Notes on a computed minibinder for a grass exonuclease domain

The target was an exonuclease domain-containing protein from the PACMAD clade of grasses, and the surface the binder covered was largely greasy. Two target helices, one rich in valine and the other carrying phenylalanines and a proline, formed its centre. Histidines and a lysine lay along one edge, and a mixed patch of acidic, basic and polar residues lay along another. The binder was a 74-residue bundle of three helices.

Target sequence: MLRLLVFFHKDHRIIEFALRDLSGGKNCTFETLINPERNVPQVVEAVTKIGTDLVCRPDIPRFSDILPILLAYVRSHQAPGKPVVWVAHNAKNFDVPFLAQEFDRCSPEIPADWFFVDSMSLARKLVKSEVKLAGEKRRLVNLEALRKHYEIRSIDNAHRAMRDVTILCQVIQKITFDLQLTYEELRNESIRASDCRKLS

Starting binder sequence: EEYMAQRLAAIGGFASLEEAERWARRFMDHYLDMYLADMDEEERERVRRLADEEIREYVADVRRERAARRRRRR

Backbone model:
């Protein structure tokens, strides 16, 4: 099981990529900054602490540079004949469309056996079931709120992608336990990248 | 609500500038929700000002793209 966490740049660019394979092992993480080939907006720098000076450098790879490495990494972690299931928080609004745009720019299509689960959708279902009739829908379901709710410790104060991926790994385990989801039910919550485009 | 993400891939597909601005504000609100919870009010206000500037720039870009598309269809 793989996890995708991406932070975006305005105009459909990713500036940091991180993932963690929930199966674990010694080589279960992959992370890199990504050269967006354009300036990072000030609002993005203010919240991510990742600015143009950090990523628009010749020693920071572009998405096209990392893509073949990413594909090989994912394939080596994928069981033969099994799909790849990505989990990301708010993936329908961020990770999926941003990843799809980067793939389109580089010309390959997203592999047809990649499926995406939006953990924010799962969190909304949990909140509804705990509140019963959902009459108290003031509870936030962003990743930080879920971290605090589940009392997950974070040593790193920076909002870097790998920190968020590590928190998400713990959050998804707790959410799936609270919802009593089987793997098959989790797969039923997944979408393909084309499904997000189709919804437009 | 779920069609919000598809607009990123179709930046030139807005029916009006007002639609583009509404989408950009919703997108920005969702994006910033990941970060604002741990900021003090002074920093939140600064981030909100920067967000407003970015939205205005985006709408200006959409306006220019719409004008360019009209010229090509002549």
């Amino acid at each position: 099981m793989l996890r995708l966490l991406v932070f975006f740049h305005k105009d459909h660019r990713i500036i940091e990529f991180a993932l963690r394979d929930l199966s674990g092992g010694k080589n279960c993480t992959f992370e890199t900054l990504i050269n967006p080939e354009r300036n990072v907006p000030q609002v993005v720098e203010a919240v991510t602490k990742i600015g143009t000076d950090l990523v628009c450098r010749p020693d920071i790879p572009r998405f096209s540079d990392i893509l073949p490495i990413l594909l090989a990494y994912v394939r080596s972690h994928q069981a033969p004949g099994k799909p790849v299931v990505w989990v990301a928080h708010n993936a329908k609004n961020f990770d999926v469309p941003f990843l799809a745009q980067e793939f389109d720019r580089c010309s390959p299509e997203i592999p047809a056996d990649w499926f995406f689960v939006d953990s924010m959708s799962l969190a909304r279902k949990l909140v509804k079931s705990e509140v019963k009739l959902a009459g108290e829908k003031r509870r936030l379901v962003n990743l930080e709120a879920l971290r605090k709710h589940y009392e997950i410790r974070s040593i790193d104060n920076a909002h870097r992608a790998m920190r968020d991926v590590t928190i998400l790994c713990q959050v998804i385990q707790k959410i799936t336990f609270d919802l009593q989801l089987t793997y098959e039910e989790l797969r039923n919550e997944s979408i393909r990248a084309s499904d997000c485009r189709k919804l437009s | 609500e779920e069609y919000m993400a598809q607009r990123l891939a179709a930046i030139g597909g807005f029916a009006s500038l007002e639609e583009a601005e509404r989408w950009a504000r919703r997108f920005m609100d969702h994006y910033l929700d990941m970060y604002l919870a741990d900021m003090d009010e002074e920093e939140r206000e600064r981030v909100r000002r920067l967000a407003d500037e970015e939205i205005r720039e985006y709408v200006a870009d959409v306006r220019r793209e719409r004008a360019a598309r009209r010229r090509r269809r002549r």

In the starting model, binder helix 2 lay across the middle: F27 packed on the target's F8, F94 and F98, Y31 on its V44, V47 and F94, and M28 on its V43. From helix 1, L8 reached the target's H12 and F98, while helix 3 placed L50 and E54 near its V43. The binder's D38 sat close to the target's E144, a pairing of like charges. All structures and outcomes here were computed, never measured: each verdict on binding reflects how a prediction model judged the interface.

The first candidate combined M34F in helix 2 with A51I in helix 3. It ranked far worse than the starting design, which remained the current lead. M34 had made no steady target contact and A51 had only grazed the target's V43, yet the new model gave no trustworthy pose. The added bulk of I51 may have been hard to accommodate, but the two substitutions were not separated.

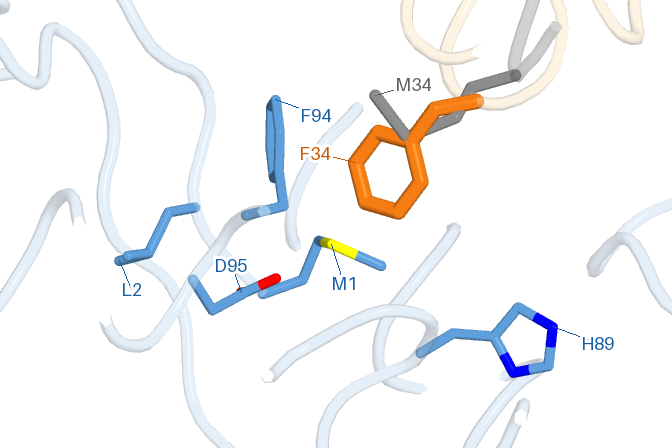
M34F in close-up, with the old side chain gray, the new one orange and target residues M1, L2, H89, F94 and D95 blue. Only one of the repeated predictions is pictured each time, with dashes for its possible hydrogen bonds; some don't hold up in repeat predictions, and the text doesn't count them.

The next candidate carried Y3S, in the loop before helix 1. Predicted binding was essentially unchanged, so the lead stayed. Y3 had brushed the target's S200; S3 packed on its R197 instead. The pose shifted, with M4 gaining the target's P97 while A5 lost N93 and Q6 lost S200. These small exchanges may have offset one another.

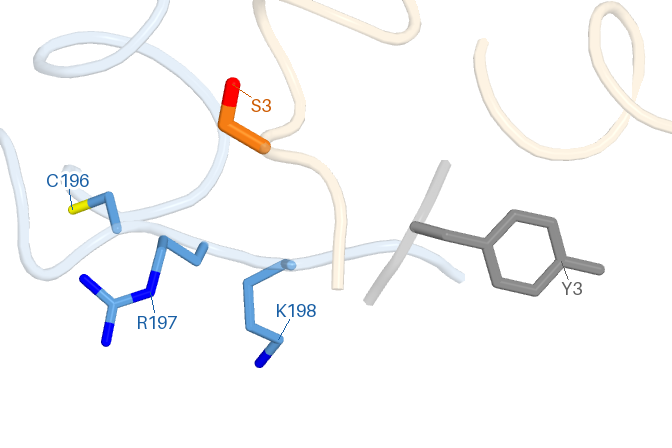
Y3S in close-up, with target residues C196, R197 and K198.

E54W, in helix 3, came next. Predicted binding was stronger, and this candidate became the current lead. E54 had already packed on the target's P41 and V43; W54 kept both contacts and added a hydrogen bond to its D11. A large aromatic ring probably suits this partly greasy spot better than a charged side chain. L32 also gained packing on the target's V47, although Q6 and D33 each lost a contact as the pose moved.

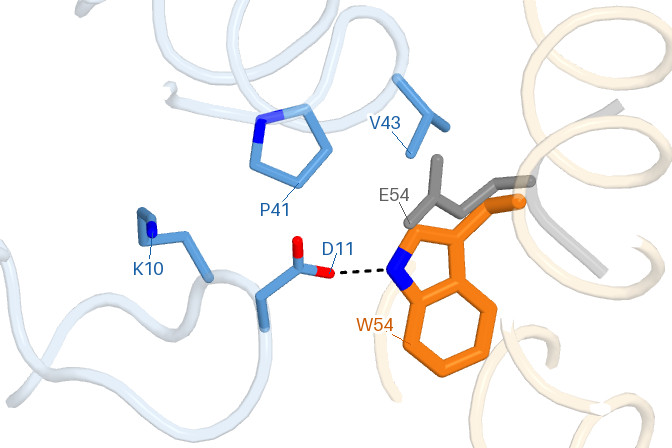
E54W in close-up, with target residues K10, D11, P41 and V43.

G13R was then tried in the loop after helix 1. It performed on a par with the lead in silico and was not carried forward. G13 had no steady contact, whereas R13 formed a hydrogen bond to the target's S200, and A5, Q6 and Y31 each gained packing. The contacts alone do not explain why this brought no predicted gain.

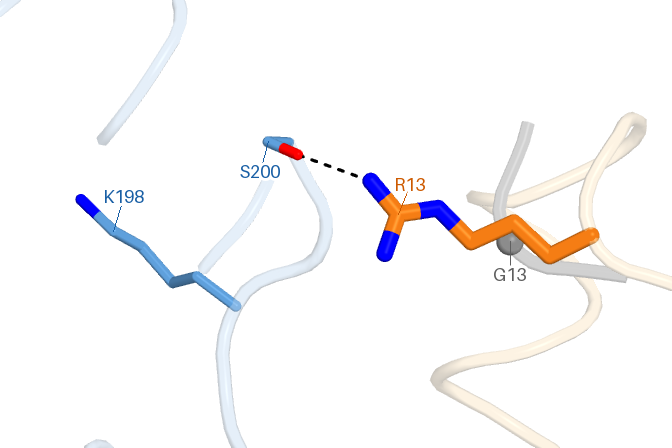
G13R in close-up, with target residues K198 and S200.

The following candidate paired F27Y with Y31D, both in helix 2. It underperformed the lead by a wide margin in silico and was dropped. Y27 still packed on the target's F7, F94 and F98 and gained a hydrogen bond to the backbone of its V6. D31, however, lost the packing Y31 had made on H9, V44 and F94. Placing a charge in this greasy area is a likely contributor, though the pair was never split. A new salt bridge between D38 and the target's R163 did not rescue the prediction.

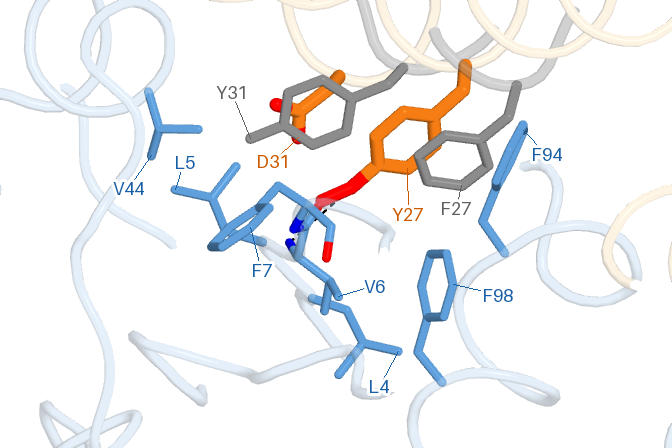
F27Y and Y31D in close-up, with target residues L4, L5, V6, F7, V44, F94 and F98.

L8Q in helix 1 was combined with F27I in helix 2. The result ranked worse than the lead, which was kept. L8 had packed on the target's H12, P97 and F98; the polar Q8 merely grazed S200. I27 exchanged F27's contacts with H9 and F98 for packing on F94. Less greasy contact in both places fits the weaker prediction, but the two effects cannot be divided.

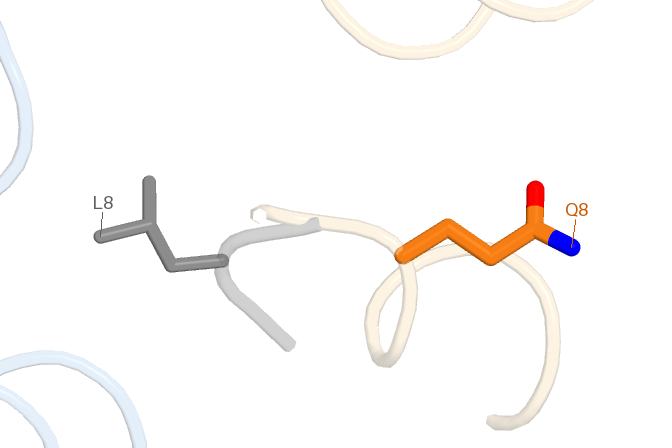
L8Q in close-up, with no target residue near enough to be drawn.

M28S, in helix 2, was tested alone. Predicted binding was weaker, and the lead did not change. M28 had packed on the target's V43, and S28 made no steady contact there. The loss of a greasy side chain facing a valine is the simplest inference.

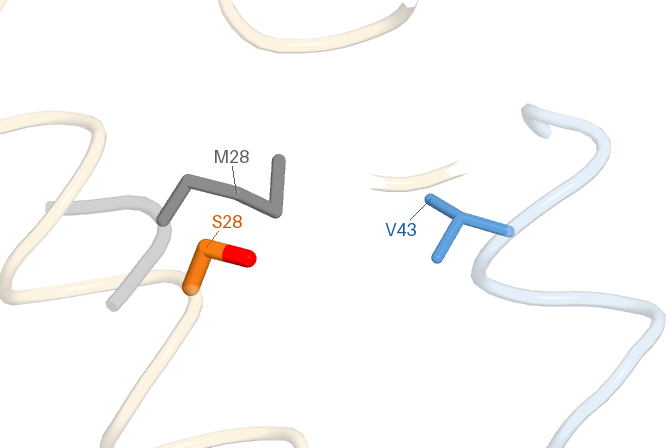
M28S in close-up, with target residue V43.

L32F in helix 2 and A51G in helix 3 were tried together. This candidate was expected to reduce affinity relative to the lead and was set aside. F32 packed on the target's V43 rather than its V47, while G51 grazed V43 just as A51 had. D38 gained a salt bridge with the target's R163 and A37 packed on its E144. Losing the V47 contact may have mattered, but the pair leaves this open.

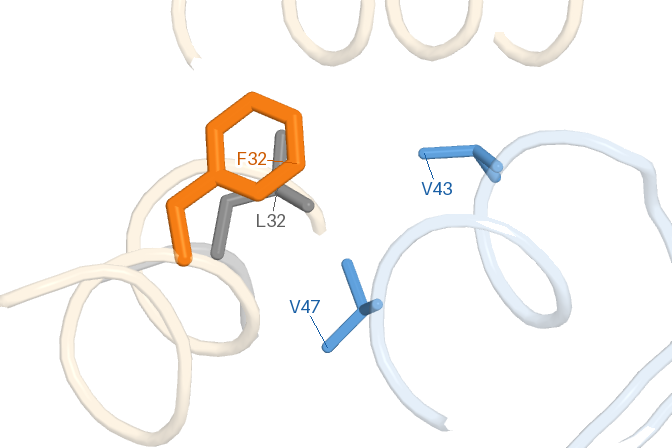
L32F in close-up, with target residues V43 and V47.

Next came G13D with L32I. The pair ranked worse than the lead and was not adopted. D13, like G13, made no steady contact. I32 lost L32's packing on the target's V47, a plausible source of the weaker prediction, while M34 gained packing on F94.

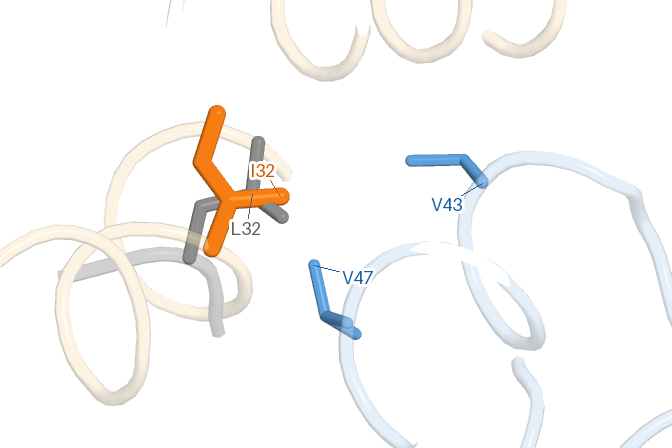
L32I in close-up, with target residues V43 and V47.

Y3S returned, this time on the lead containing W54 and joined by A10N in the loop after helix 1. Predicted binding was stronger, and the candidate became the current lead. S3 lightly touched the target's P97, C196, R197 and K198, whereas N10, like A10, made no steady contact. As the pose moved, M4 gained N93 and F94 and A5 gained H12, while L32 lost V47. Y3S alone had been neutral on the starting design, so the gain cannot be assigned to either substitution.

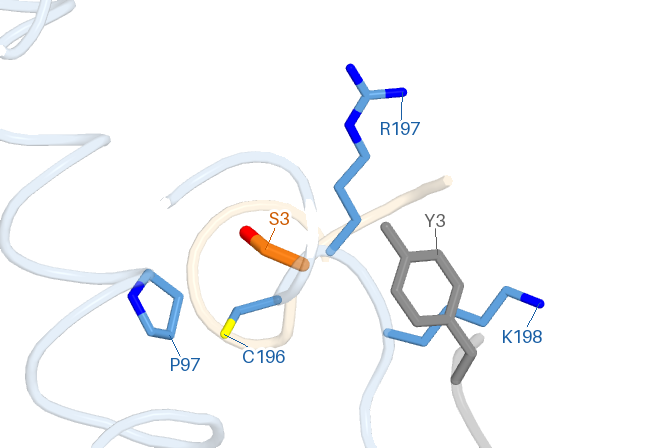
Y3S in close-up, with target residues P97, C196, R197 and K198.

A5Y in helix 1 was joined to E43W in helix 3. The candidate ranked far worse, leaving the lead in place. Y5 retained A5's packing on the target's H12, P97, F98 and Q101 and even added a hydrogen bond to Q101. W43 packed on A46 but gave up E43's salt bridge with the target's K49. That lost charge pairing may have contributed, although the pair does not isolate it.

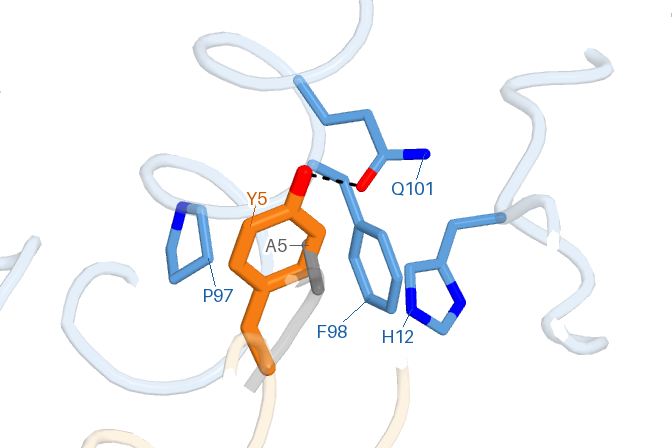
A5Y in close-up, with target residues H12, P97, F98 and Q101.

D33E in helix 2 and E53K in helix 3 were then combined. Predicted binding was about the same, and the lead was retained. E33 kept the light touch on the target's N142, consistent with its unchanged charge. K53 formed a hydrogen bond to Q42, and L32 packed on V43 and V47, but A5 lost H12.

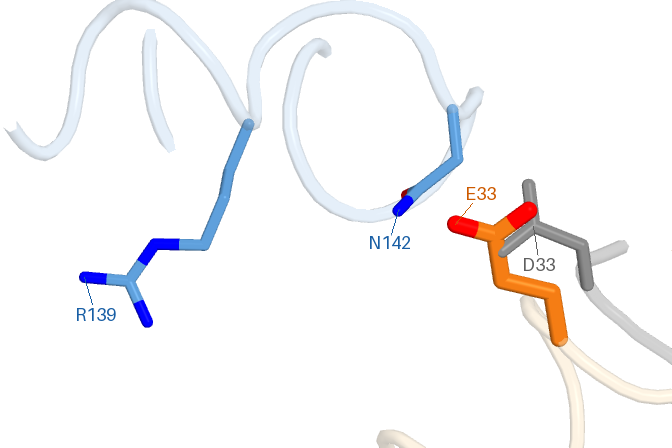
D33E in close-up, with target residues R139 and N142.

A5S was tested by itself. It ranked level with the lead and was not carried forward. S5 still packed on the target's P97 and F98 and gained a hydrogen bond to the backbone of P97, but lost H12 and Q101. Its small size probably let it fit much as alanine had.

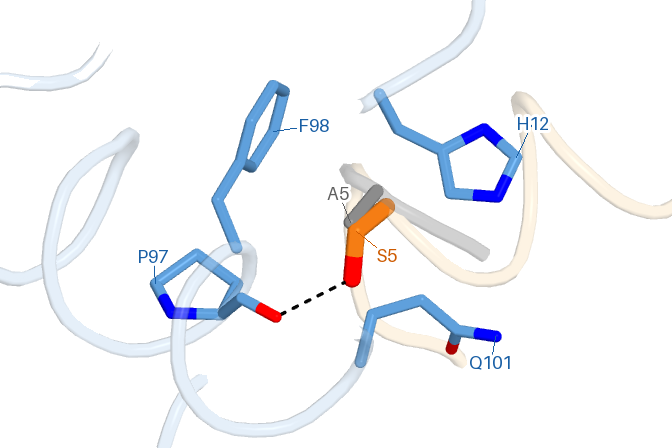
A5S in close-up, with target residues H12, P97, F98 and Q101.

A5W was paired with A37T in helix 2. Predicted binding was weaker, so the lead stood. W5 packed on the target's N93, F94, P97 and F98, while T37 grazed E144 as A37 had. Elsewhere, F27 lost its packing on F98 and D38 its hydrogen bond to H159. The bulk of W5 may have disturbed neighbouring contacts, but A37T was present too.

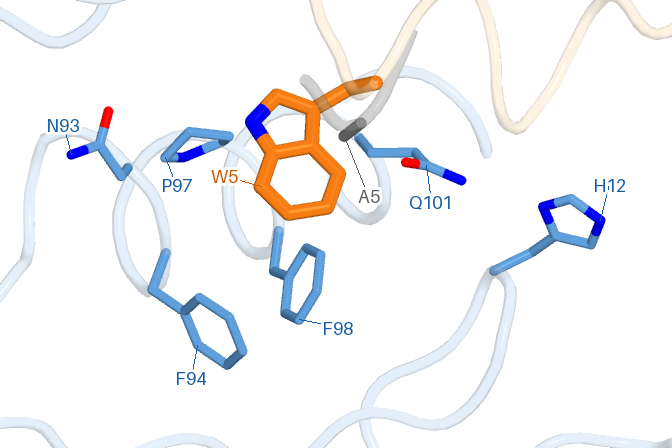
A5W in close-up, with target residues H12, N93, F94, P97, F98 and Q101.

E1Y, at the start of the chain, was combined with H30G in helix 2. The pair underperformed the lead in silico and was discarded. Y1 still made only light contacts, now including the target's S200. G30 merely grazed N90 and F94, where H30 had packed on F94. Removing that side chain plausibly weakened the predicted interface, though the test was not isolated.

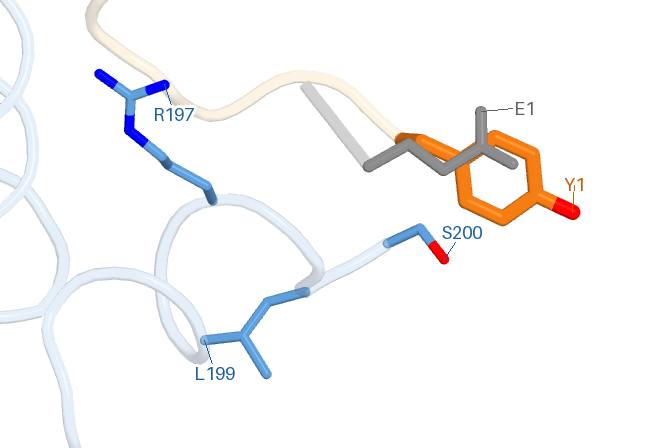
E1Y in close-up, with target residues R197, L199 and S200.

L32Y and Y35L, both in helix 2, followed. Predicted binding was far weaker, and the lead was unchanged. Y32 lost L32's light touches on the target's V43 and V47. L35 kept V47 and H159, added T48 and gained a backbone hydrogen bond to H159, so its own contacts do not account for the drop. The poorer fit of Y32 is one possible reason.

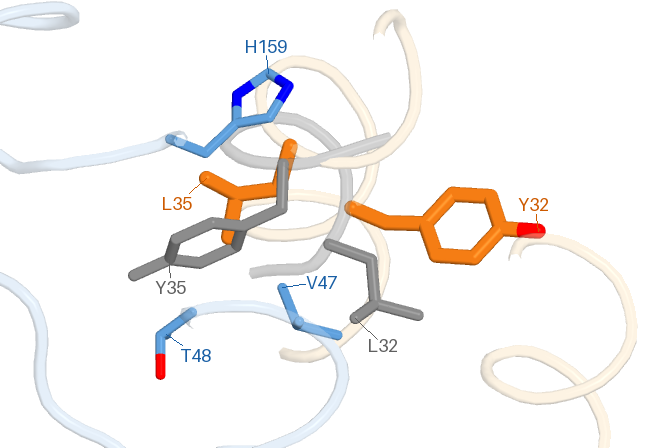
Y35L and L32Y in close-up, with target residues V47, T48 and H159.

R26M, also in helix 2, was tested alone. Predicted binding hardly differed, and the lead was kept. M26 lost R26's packing on the target's L199, while A5 lost H12 and D61 lost its packing on K10. The L199 contact therefore seemed to count for little in the prediction.

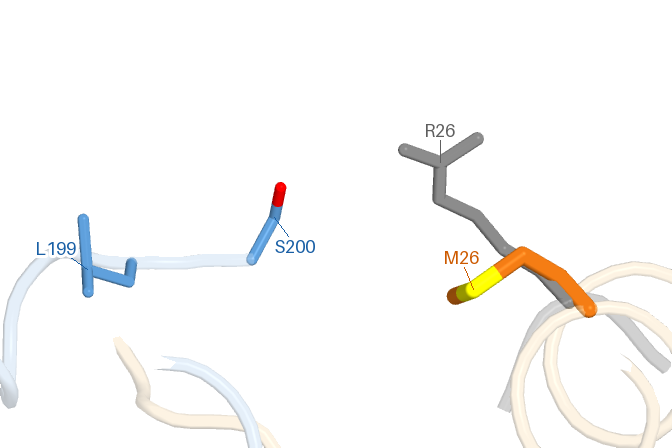
R26M in close-up, with target residues L199 and S200.

D38R in helix 2 was paired with D61H in helix 3. The candidate outperformed the lead in silico and replaced it. D38 had hydrogen-bonded to the target's H159 but lay near the like-charged E144. R38 packed on E144, formed a salt bridge with D164 and hydrogen-bonded to the backbone of A158, despite the nearby positive R163. H61 exchanged D61's salt bridge with K10 for packing on H9. The better charge match at R38 is a likely contributor, but the two substitutions were not separated.

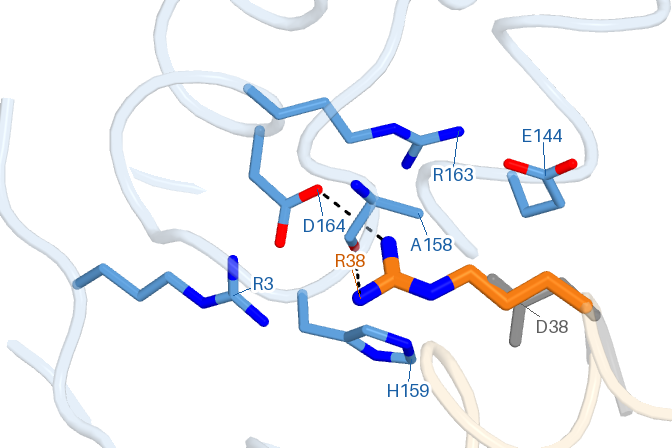
D38R in close-up, with target residues R3, E144, A158, H159, R163 and D164.

That candidate was the overall best, carrying Y3S, A10N, D38R, E54W and D61H, and it ranked far better in silico than the starting design.

Final binder sequence: EESMAQRLANIGGFASLEEAERWARRFMDHYLDMYLARMDEEERERVRRLADEWIREYVAHVRRERAARRRRRR

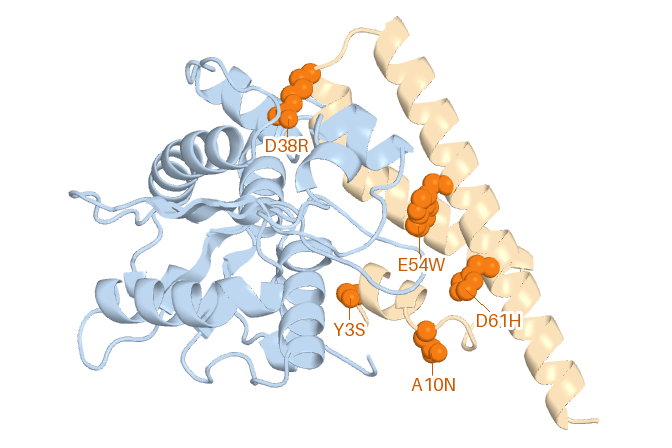
The whole final complex, with the target pale blue, the binder pale orange and the side chains that differ from the start shown as orange spheres.

The predictions favor a binder whose second helix presents a greasy face to the target's V43, V44, V47, F94 and F98. M28 has the clearest support, since its change to serine was tested alone. F27, Y31 and L32 also appear worth keeping, as every candidate altering them ranked worse, but always alongside another substitution. H30 carries the same doubt. On helix 3, a large aromatic at position 54 is favored beside the target's P41 and V43.

Position 5, against the target's P97 and F98, accepted alanine or serine equally well; tyrosine and tryptophan came with weaker predictions, each in a pair. Near the target's E144 and D164, a positive side chain at position 38 looks preferable to an acidic one, though D61H accompanied that change. The things to avoid are polar replacements on the greasy face and, more tentatively, bulk at position 5. An added contact is no guarantee either: R13 gained a hydrogen bond without any predicted improvement.